A phenylalanine on a β-strand, with hydrophobic loop residues nearby and acidic side chains around them, marked the binding site on this target, a two-component system response regulator from Planctomycetota.

Target sequence: MKKILIVDDESDILLTLGKRLTVAGYSVLTADNGHDAMSLAKSNHPDLIILDIVMPGMEGDEVAGKLKENPQTKNIPVIFLTAILSKSEELGNNHTVADNIVFAKPFEAEELLTEIKTLLCGAATA

The binder was a 63-residue minibinder with this starting sequence: SPSLALIIFEMLREIFIFLIRVLIAKMKRQGGNPKPQDVRILARVRERLAVVDERIARLRAAQ

In silico complex, binder last:
Amino acid sequence: MKKILIVDDESDILLTLGKRLTVAGYSVLTADNGHDAMSLAKSNHPDLIILDIVMPGMEGDEVAGKLKENPQTKNIPVIFLTAILSKSEELGNNHTVADNIVFAKPFEAEELLTEIKTLLCGAATA
Amino acid sequence: SPSLALIIFEMLREIFIFLIRVLIAKMKRQGGNPKPQDVRILARVRERLAVVDERIARLRAAQ
Repeated sequence: MKKILIVDDESDILLTLGKRLTVAGYSVLTADNGHDAMSLAKSNHPDLIILDIVMPGMEGDEVAGKLKENPQTKNIPVIFLTAILSKSEELGNNHTVADNIVFAKPFEAEELLTEIKTLLCGAATA
Repeated sequence: SPSLALIIFEMLREIFIFLIRVLIAKMKRQGGNPKPQDVRILARVRERLAVVDERIARLRAAQ
């Protein structure tokens, strides 16, 4: 069972996305701050991290940097979420900015789930 | 070769520059009455961009 860590300071996002991913068959971990996010990433070895990039009181860019600085977590793929983009403002057909996947909030859950499946299914079948 | 930390901060820099352009365009569509939360988010993203630029500079200077 693939493990997904969701990092977001909004409890509604953690609950709603967490339930949707659990129904989709994933093991879900949640963190509402950078310290807990790093601790869970190191101890539970998630296969994917979903990270809100711009949050009051939590530095999403700092969490991303720390993840890539640590040998235990540097290779875990990251999907970024942001409330700044609307769906019409997302780049291209693949939700990519600077080789990182970025989704708008609110997001279409099926599009996010499809991208997650693509990232994790390729790794699982290798 | 650059460290993974330098690579991610350079990518975050590009993401933040893009987000700033999107926010400015969004606020222009709001006319002379931008939403207060968009103003706060723009200020925050500019602040984070400055922090990311500083991290990039420090990482490049480290030997």

Its first helix lay across that phenylalanine, Phe80, and the target's Ile84 and Leu85, while its second offered arginines to the target's Glu59, Asp61 and Glu69. All structures and outcomes here were computed, and none was measured. Each step edited the running best, initially this starting design.

## Step 1: Position 44

Arg44Phe left predicted affinity about level. A salt bridge with the target's Glu59 gave way to packing against its Val54, apparently an even trade. The edit was not kept.

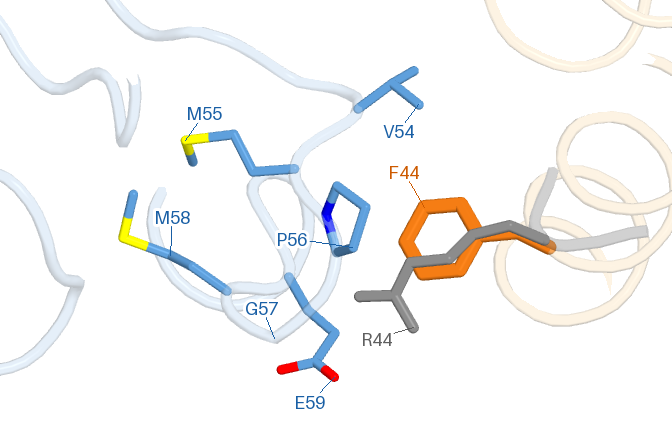
Arg44Phe near target Val54 and Glu59, with the old side chain gray, the new one orange and target residues blue. Here and below, any dashes link polar atoms that lie close in one sampled model; some don't hold up in repeat predictions, and the text doesn't count them.

## Step 2: Positions 11 and 19

With Met11Tyr and Leu19Tyr, predicted affinity fell. The methionine had rested against target Ala98 and Asn100, and the leucine against Ile84 and Leu85. The variant could not be placed reliably, so crowding by the larger rings was only a possibility. The starting design stayed.

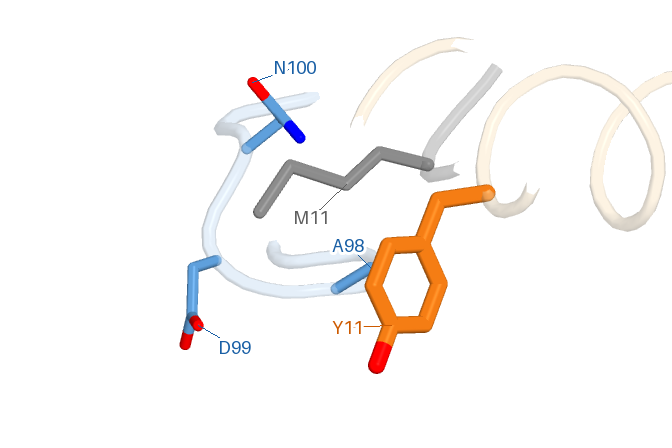
Met11Tyr beside target Ala98, Asp99 and Asn100.

## Step 3: Positions 14, 29 and 55

Glu14Asp, Arg29Lys and Arg55Gln made no real difference to predicted affinity and were set aside. The aspartate still met target Ala98, but salt bridges to target Glu89 and Glu69 disappeared, as did binder Phe18's contact with target Leu91. Neither bridge seemed essential.

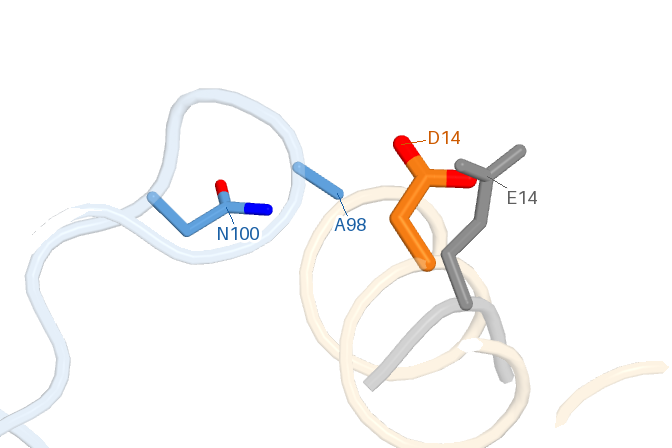
Glu14Asp beside target Ala98 and Asn100.

## Step 4: Positions 12, 48 and 55

Leu12Trp, Arg48Asp and Arg55Tyr lowered predicted affinity and were dropped. No dependable structure emerged. Tryptophan may have been too large for the leucine's place against target Asp61 and Phe80, and aspartate may have been repelled where arginine had paired with target Glu59 and Asp61.

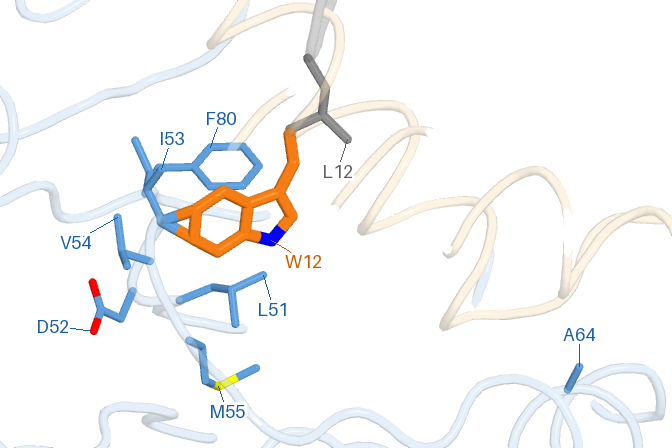
Leu12Trp among target Ile53, Ala64 and Phe80.

## Step 5: Position 11

On Met11Gln alone, predicted affinity rose sharply. Methionine had simply packed against target Ala98 and Asn100, whereas glutamine formed a hydrogen bond with Asn100. An amide of similar reach probably suited this polar partner better. The variant became the running best.

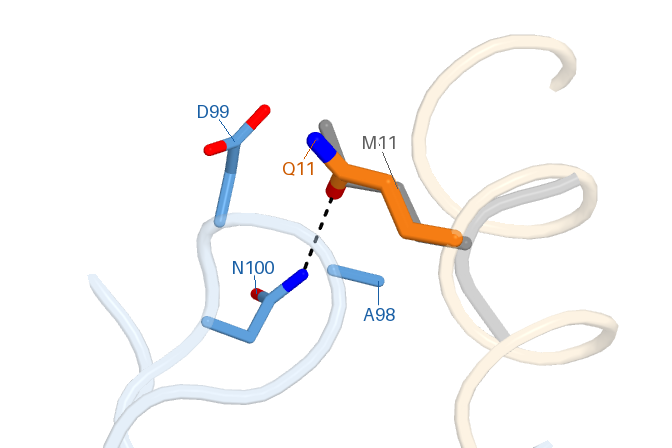
Met11Gln with target Ala98, Asp99 and Asn100.

## Step 6: Positions 5, 9 and 52

Ala5Asp, Phe9Leu and Val52His brought a steep fall in predicted affinity. Histidine added a hydrogen bond to target Asp61, but positions 5 and 9 let go of target Gly65, Lys68 and Glu69. Binder Leu4 and Ile8 also lost contacts, suggesting that this end of the first helix had loosened. None was kept.

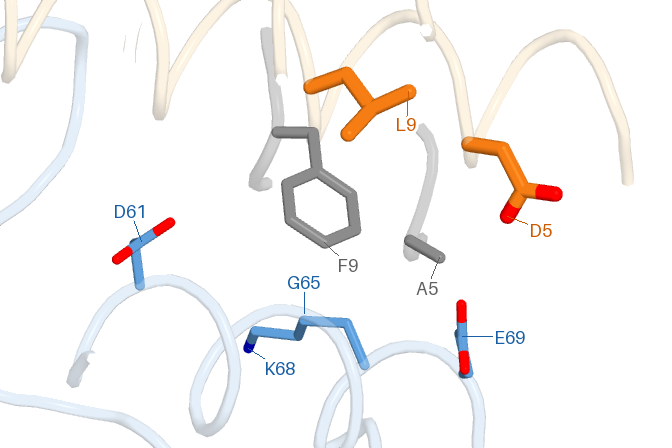
Ala5Asp and Phe9Leu facing target Gly65, Lys68 and Glu69.

## Step 7: Positions 5 and 52

When Ala5Asp was paired with Val52Arg, predicted affinity again fell sharply, and both were discarded. Arginine made a salt bridge with target Asp61, yet aspartate only grazed target Lys68, and binder Leu4 and Ile8 lost the same contacts as before. The shared edit, which put an acid near target Glu69, was the likeliest cause, though it was never tested alone.

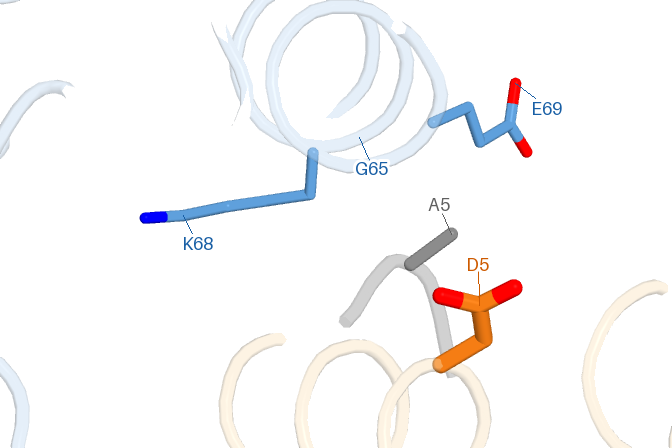
Ala5Asp near target Gly65, Lys68 and Glu69.

## Step 8: Positions 4 and 8

Leu4Pro and Ile8Met raised predicted affinity and were carried forward. Proline only brushed target Lys68 and Lys74, where leucine had packed, while methionine kept isoleucine's partners, target Ala64, Lys68 and Phe80. Its flexible chain may have fitted better, but the contacts did not explain the gain.

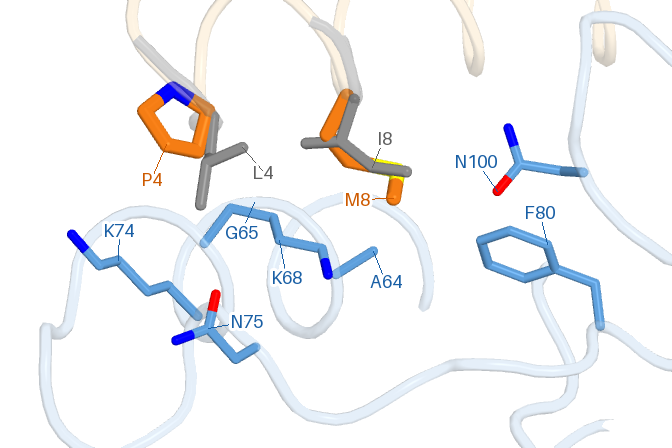
Ile8Met and Leu4Pro with target Ala64, Lys68, Lys74 and Phe80.

## Step 9: Positions 26 and 44

After Lys26Arg and Arg44His, predicted affinity rose. Lysine had lacked a stable partner, but arginine, whose tip can donate several hydrogen bonds, engaged both the backbone of target Ile84 and the carboxylate of Glu89. Binder Arg44 had by now only skimmed the target, whereas histidine hydrogen-bonded to its Glu59. Either edit could have helped, and both joined the running best.

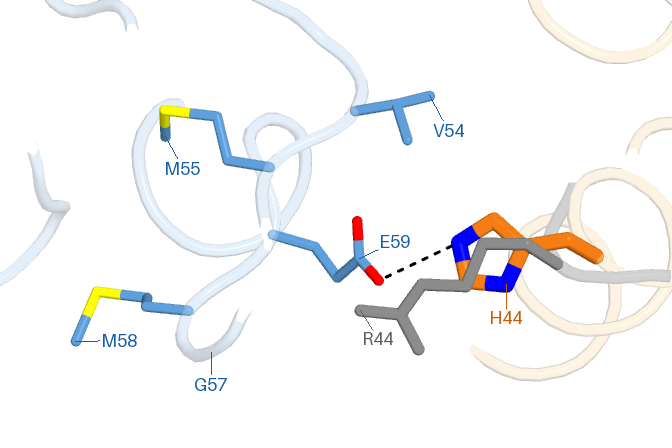
Arg44His beside target Val54, Met58 and Glu59.

## Step 10: Positions 22 and 44

Val22Leu with His44Asp reduced predicted affinity, so neither stayed. Leucine held on to target Glu89 but lost valine's contact with Leu85. Aspartate gave up the hydrogen bond to target Glu59, plausibly because the two acids repelled each other.

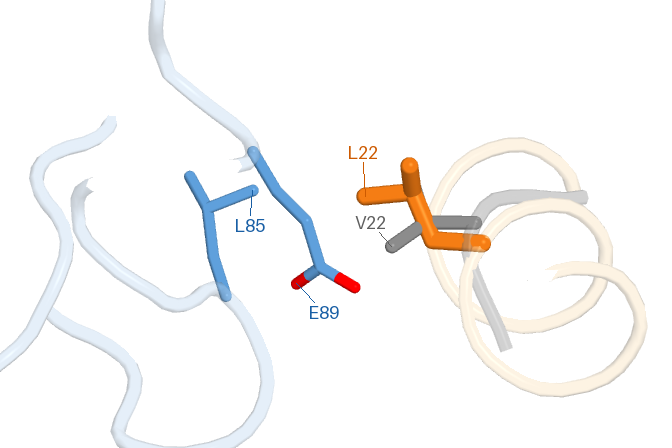
Val22Leu next to target Leu85 and Glu89.

## Step 11: Positions 5 and 12

Ala5Arg and Leu12Ile sent predicted affinity down. The new arginine formed a salt bridge with target Glu69, but binder Arg55 lost its own bridge to that residue. Isoleucine, which branches closer to the backbone than leucine, no longer reached target Phe80, possibly the costlier change. The running best stood.

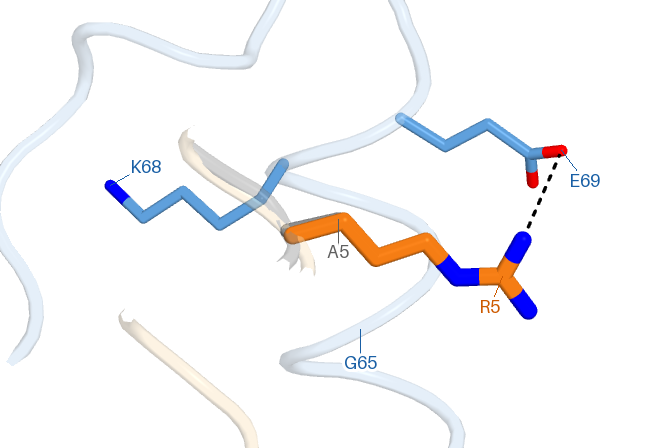
Ala5Arg facing target Gly65, Lys68 and Glu69.

## Step 12: Positions 22 and 26

With Val22Asn and Arg26Asn, predicted affinity fell, and the pair was dropped. Position 22 kept target Leu85 but lost Glu89. At position 26, asparagine was presumably too short to reach either of arginine's partners, the target's Ile84 backbone and Glu89.

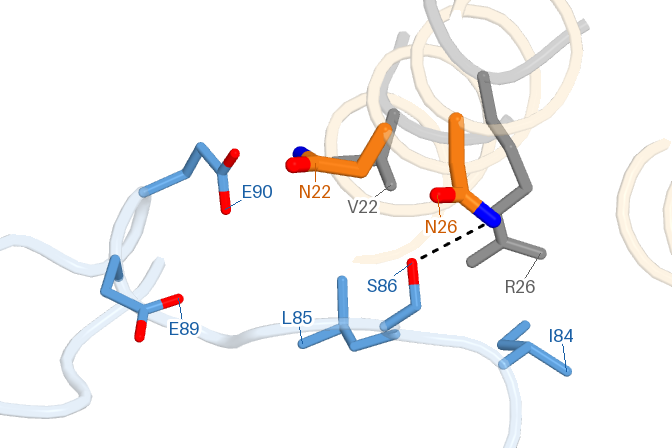
Val22Asn and Arg26Asn near target Ile84, Leu85 and Glu89.

## Step 13: Positions 15 and 26

Ile15Ser and Arg26Leu produced a large fall in predicted affinity and were rejected. Isoleucine had nestled among target Phe80, Val97, Asn100 and Val102, a space that small, polar serine probably could not fill. Leucine traded arginine's polar bonds for packing against target Lys87 and Leu91. Binder Gln11 also lost its hydrogen bond to target Asn100.

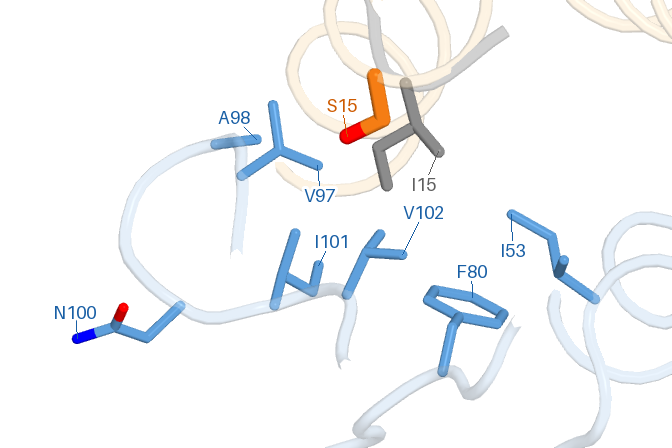
Ile15Ser among target Phe80, Val97, Asn100 and Val102.

## Step 14: Positions 9, 41 and 53

Phe9Asn, Ile41Asp and Asp53Glu together raised predicted affinity, and all three were kept. Asparagine made less contact with target Gly65 than phenylalanine had, aspartate still lay against target Ile84, and binder position 53 remained without a partner. Binder Arg55 switched its salt bridge from target Glu69 to Asp61. These changes offered no clear reason for the rise.

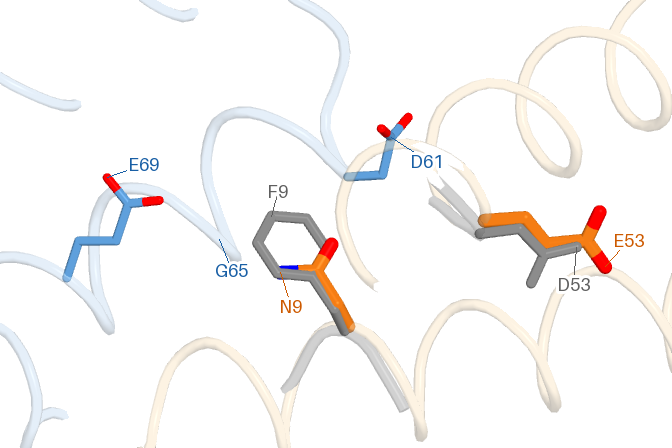
Phe9Asn and Asp53Glu with target Asp61, Gly65 and Glu69.

## Step 15: Positions 16 and 26

Under Phe16Asp and Arg26Ile, predicted affinity fell steeply, leaving the running best unchanged. The modelled placement was too uncertain to show new contacts. An acid likely fared poorly where the ring had covered target Ile53 and Asp61, and isoleucine's side chain could not reproduce arginine's polar bonds.

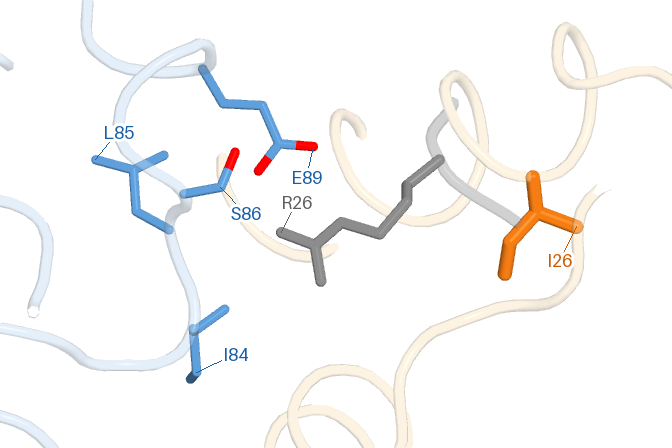
Arg26Ile, laid onto the earlier design's pose, near target Ile84 and Glu89.

## Step 16: Positions 4 and 14

Pro4Ala and Glu14Asn held predicted affinity roughly steady and were not adopted. Alanine sat more firmly against target Lys68, while asparagine eased away from target Ala98. Either both positions were tolerant or the effects cancelled.

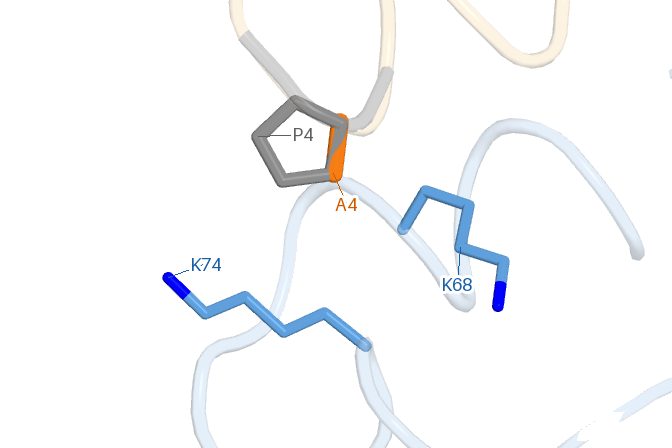
Pro4Ala beside target Lys68 and Lys74.

## Step 17: Positions 22, 48 and 52

Combining Val22Asn, Arg48His and Val52Lys lowered predicted affinity. Asparagine kept valine's partners. Histidine replaced arginine's salt bridge to target Asp61 with a hydrogen bond, and although lysine gained a bridge there, binder Arg55 lost one. Poorer charge pairing may have mattered, as may binder Met8's lost contact with target Phe80. None was retained.

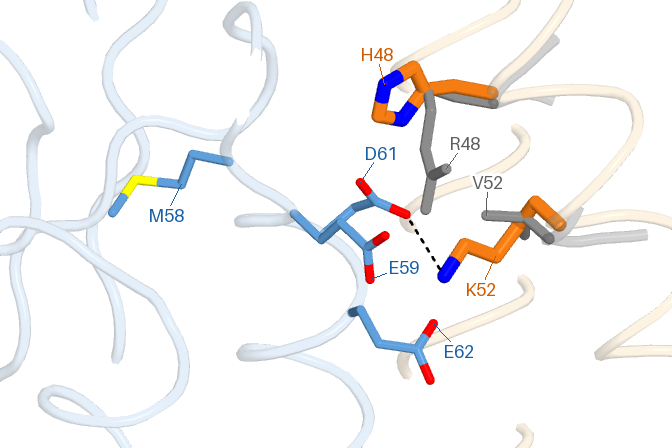
Arg48His and Val52Lys near target Glu59 and Asp61.

## Step 18: Positions 14, 19 and 48

Following Glu14Met, Leu19Phe and Arg48Tyr, predicted affinity fell, and the edits were discarded. Methionine stayed on target Ala98, and phenylalanine added target Ile53, Thr82 and Val102 to leucine's partners. Tyrosine, however, left target Glu59 and Asp61 for Val54, and binder His44 lost its hydrogen bond to Glu59. Broader packing apparently did not offset those losses.

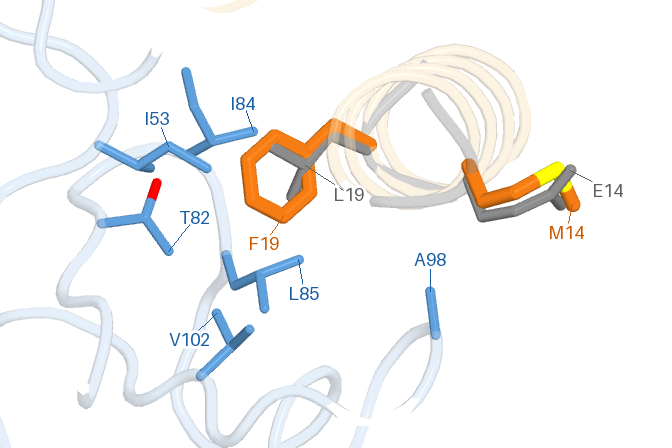
Leu19Phe and Glu14Met with target Ile53, Ile84, Leu85 and Ala98.

## The best design

The variant from step 14 was the overall best, with predicted affinity far above the start. It carried Leu4Pro, Ile8Met, Phe9Asn, Met11Gln, Lys26Arg, Ile41Asp, Arg44His and Asp53Glu, and its interface was modelled with confidence.

Final sequence: SPSPALIMNEQLREIFIFLIRVLIARMKRQGGNPKPQDVRDLAHVRERLAVVEERIARLRAAQ

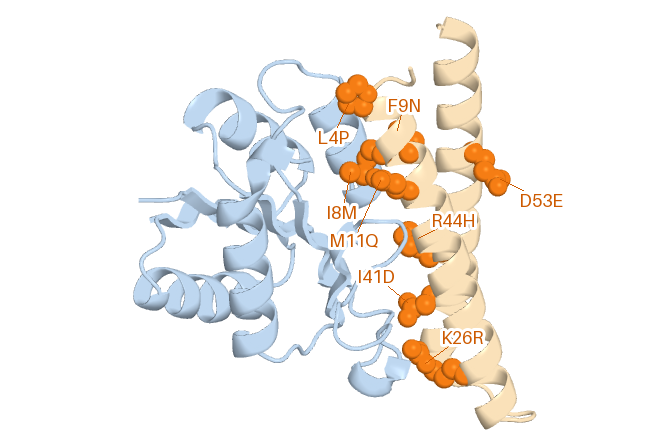
The final complex, with the target pale blue, the binder pale orange and side chains that differ from the start as orange spheres.

## What the target wanted

The predictions favored a hydrophobic face on the binder's first helix: Met8, Leu12 and Ile15 against target Phe80, Phe16 against target Ile53, and Leu19 and Val22 against target Leu85. Around it, they favored well-matched polar groups. The clearest was binder Gln11, bonded to target Asn100, the only gain traced to a single edit. Grouped edits also supported binder Arg26 at the target's Ile84 backbone and Glu89, His44 at target Glu59, and Arg48 at target Asp61.

The predictions disfavored variants with aspartate at binder positions 5, 16, 44 or 48, all near target acids, as well as those with serine at 15 or aromatic rings at 11, 12 or 19. Each of these came with other edits, so the individual blame remained an inference. An added salt bridge or wider packing generally did not raise predicted affinity when established contacts were lost along the way.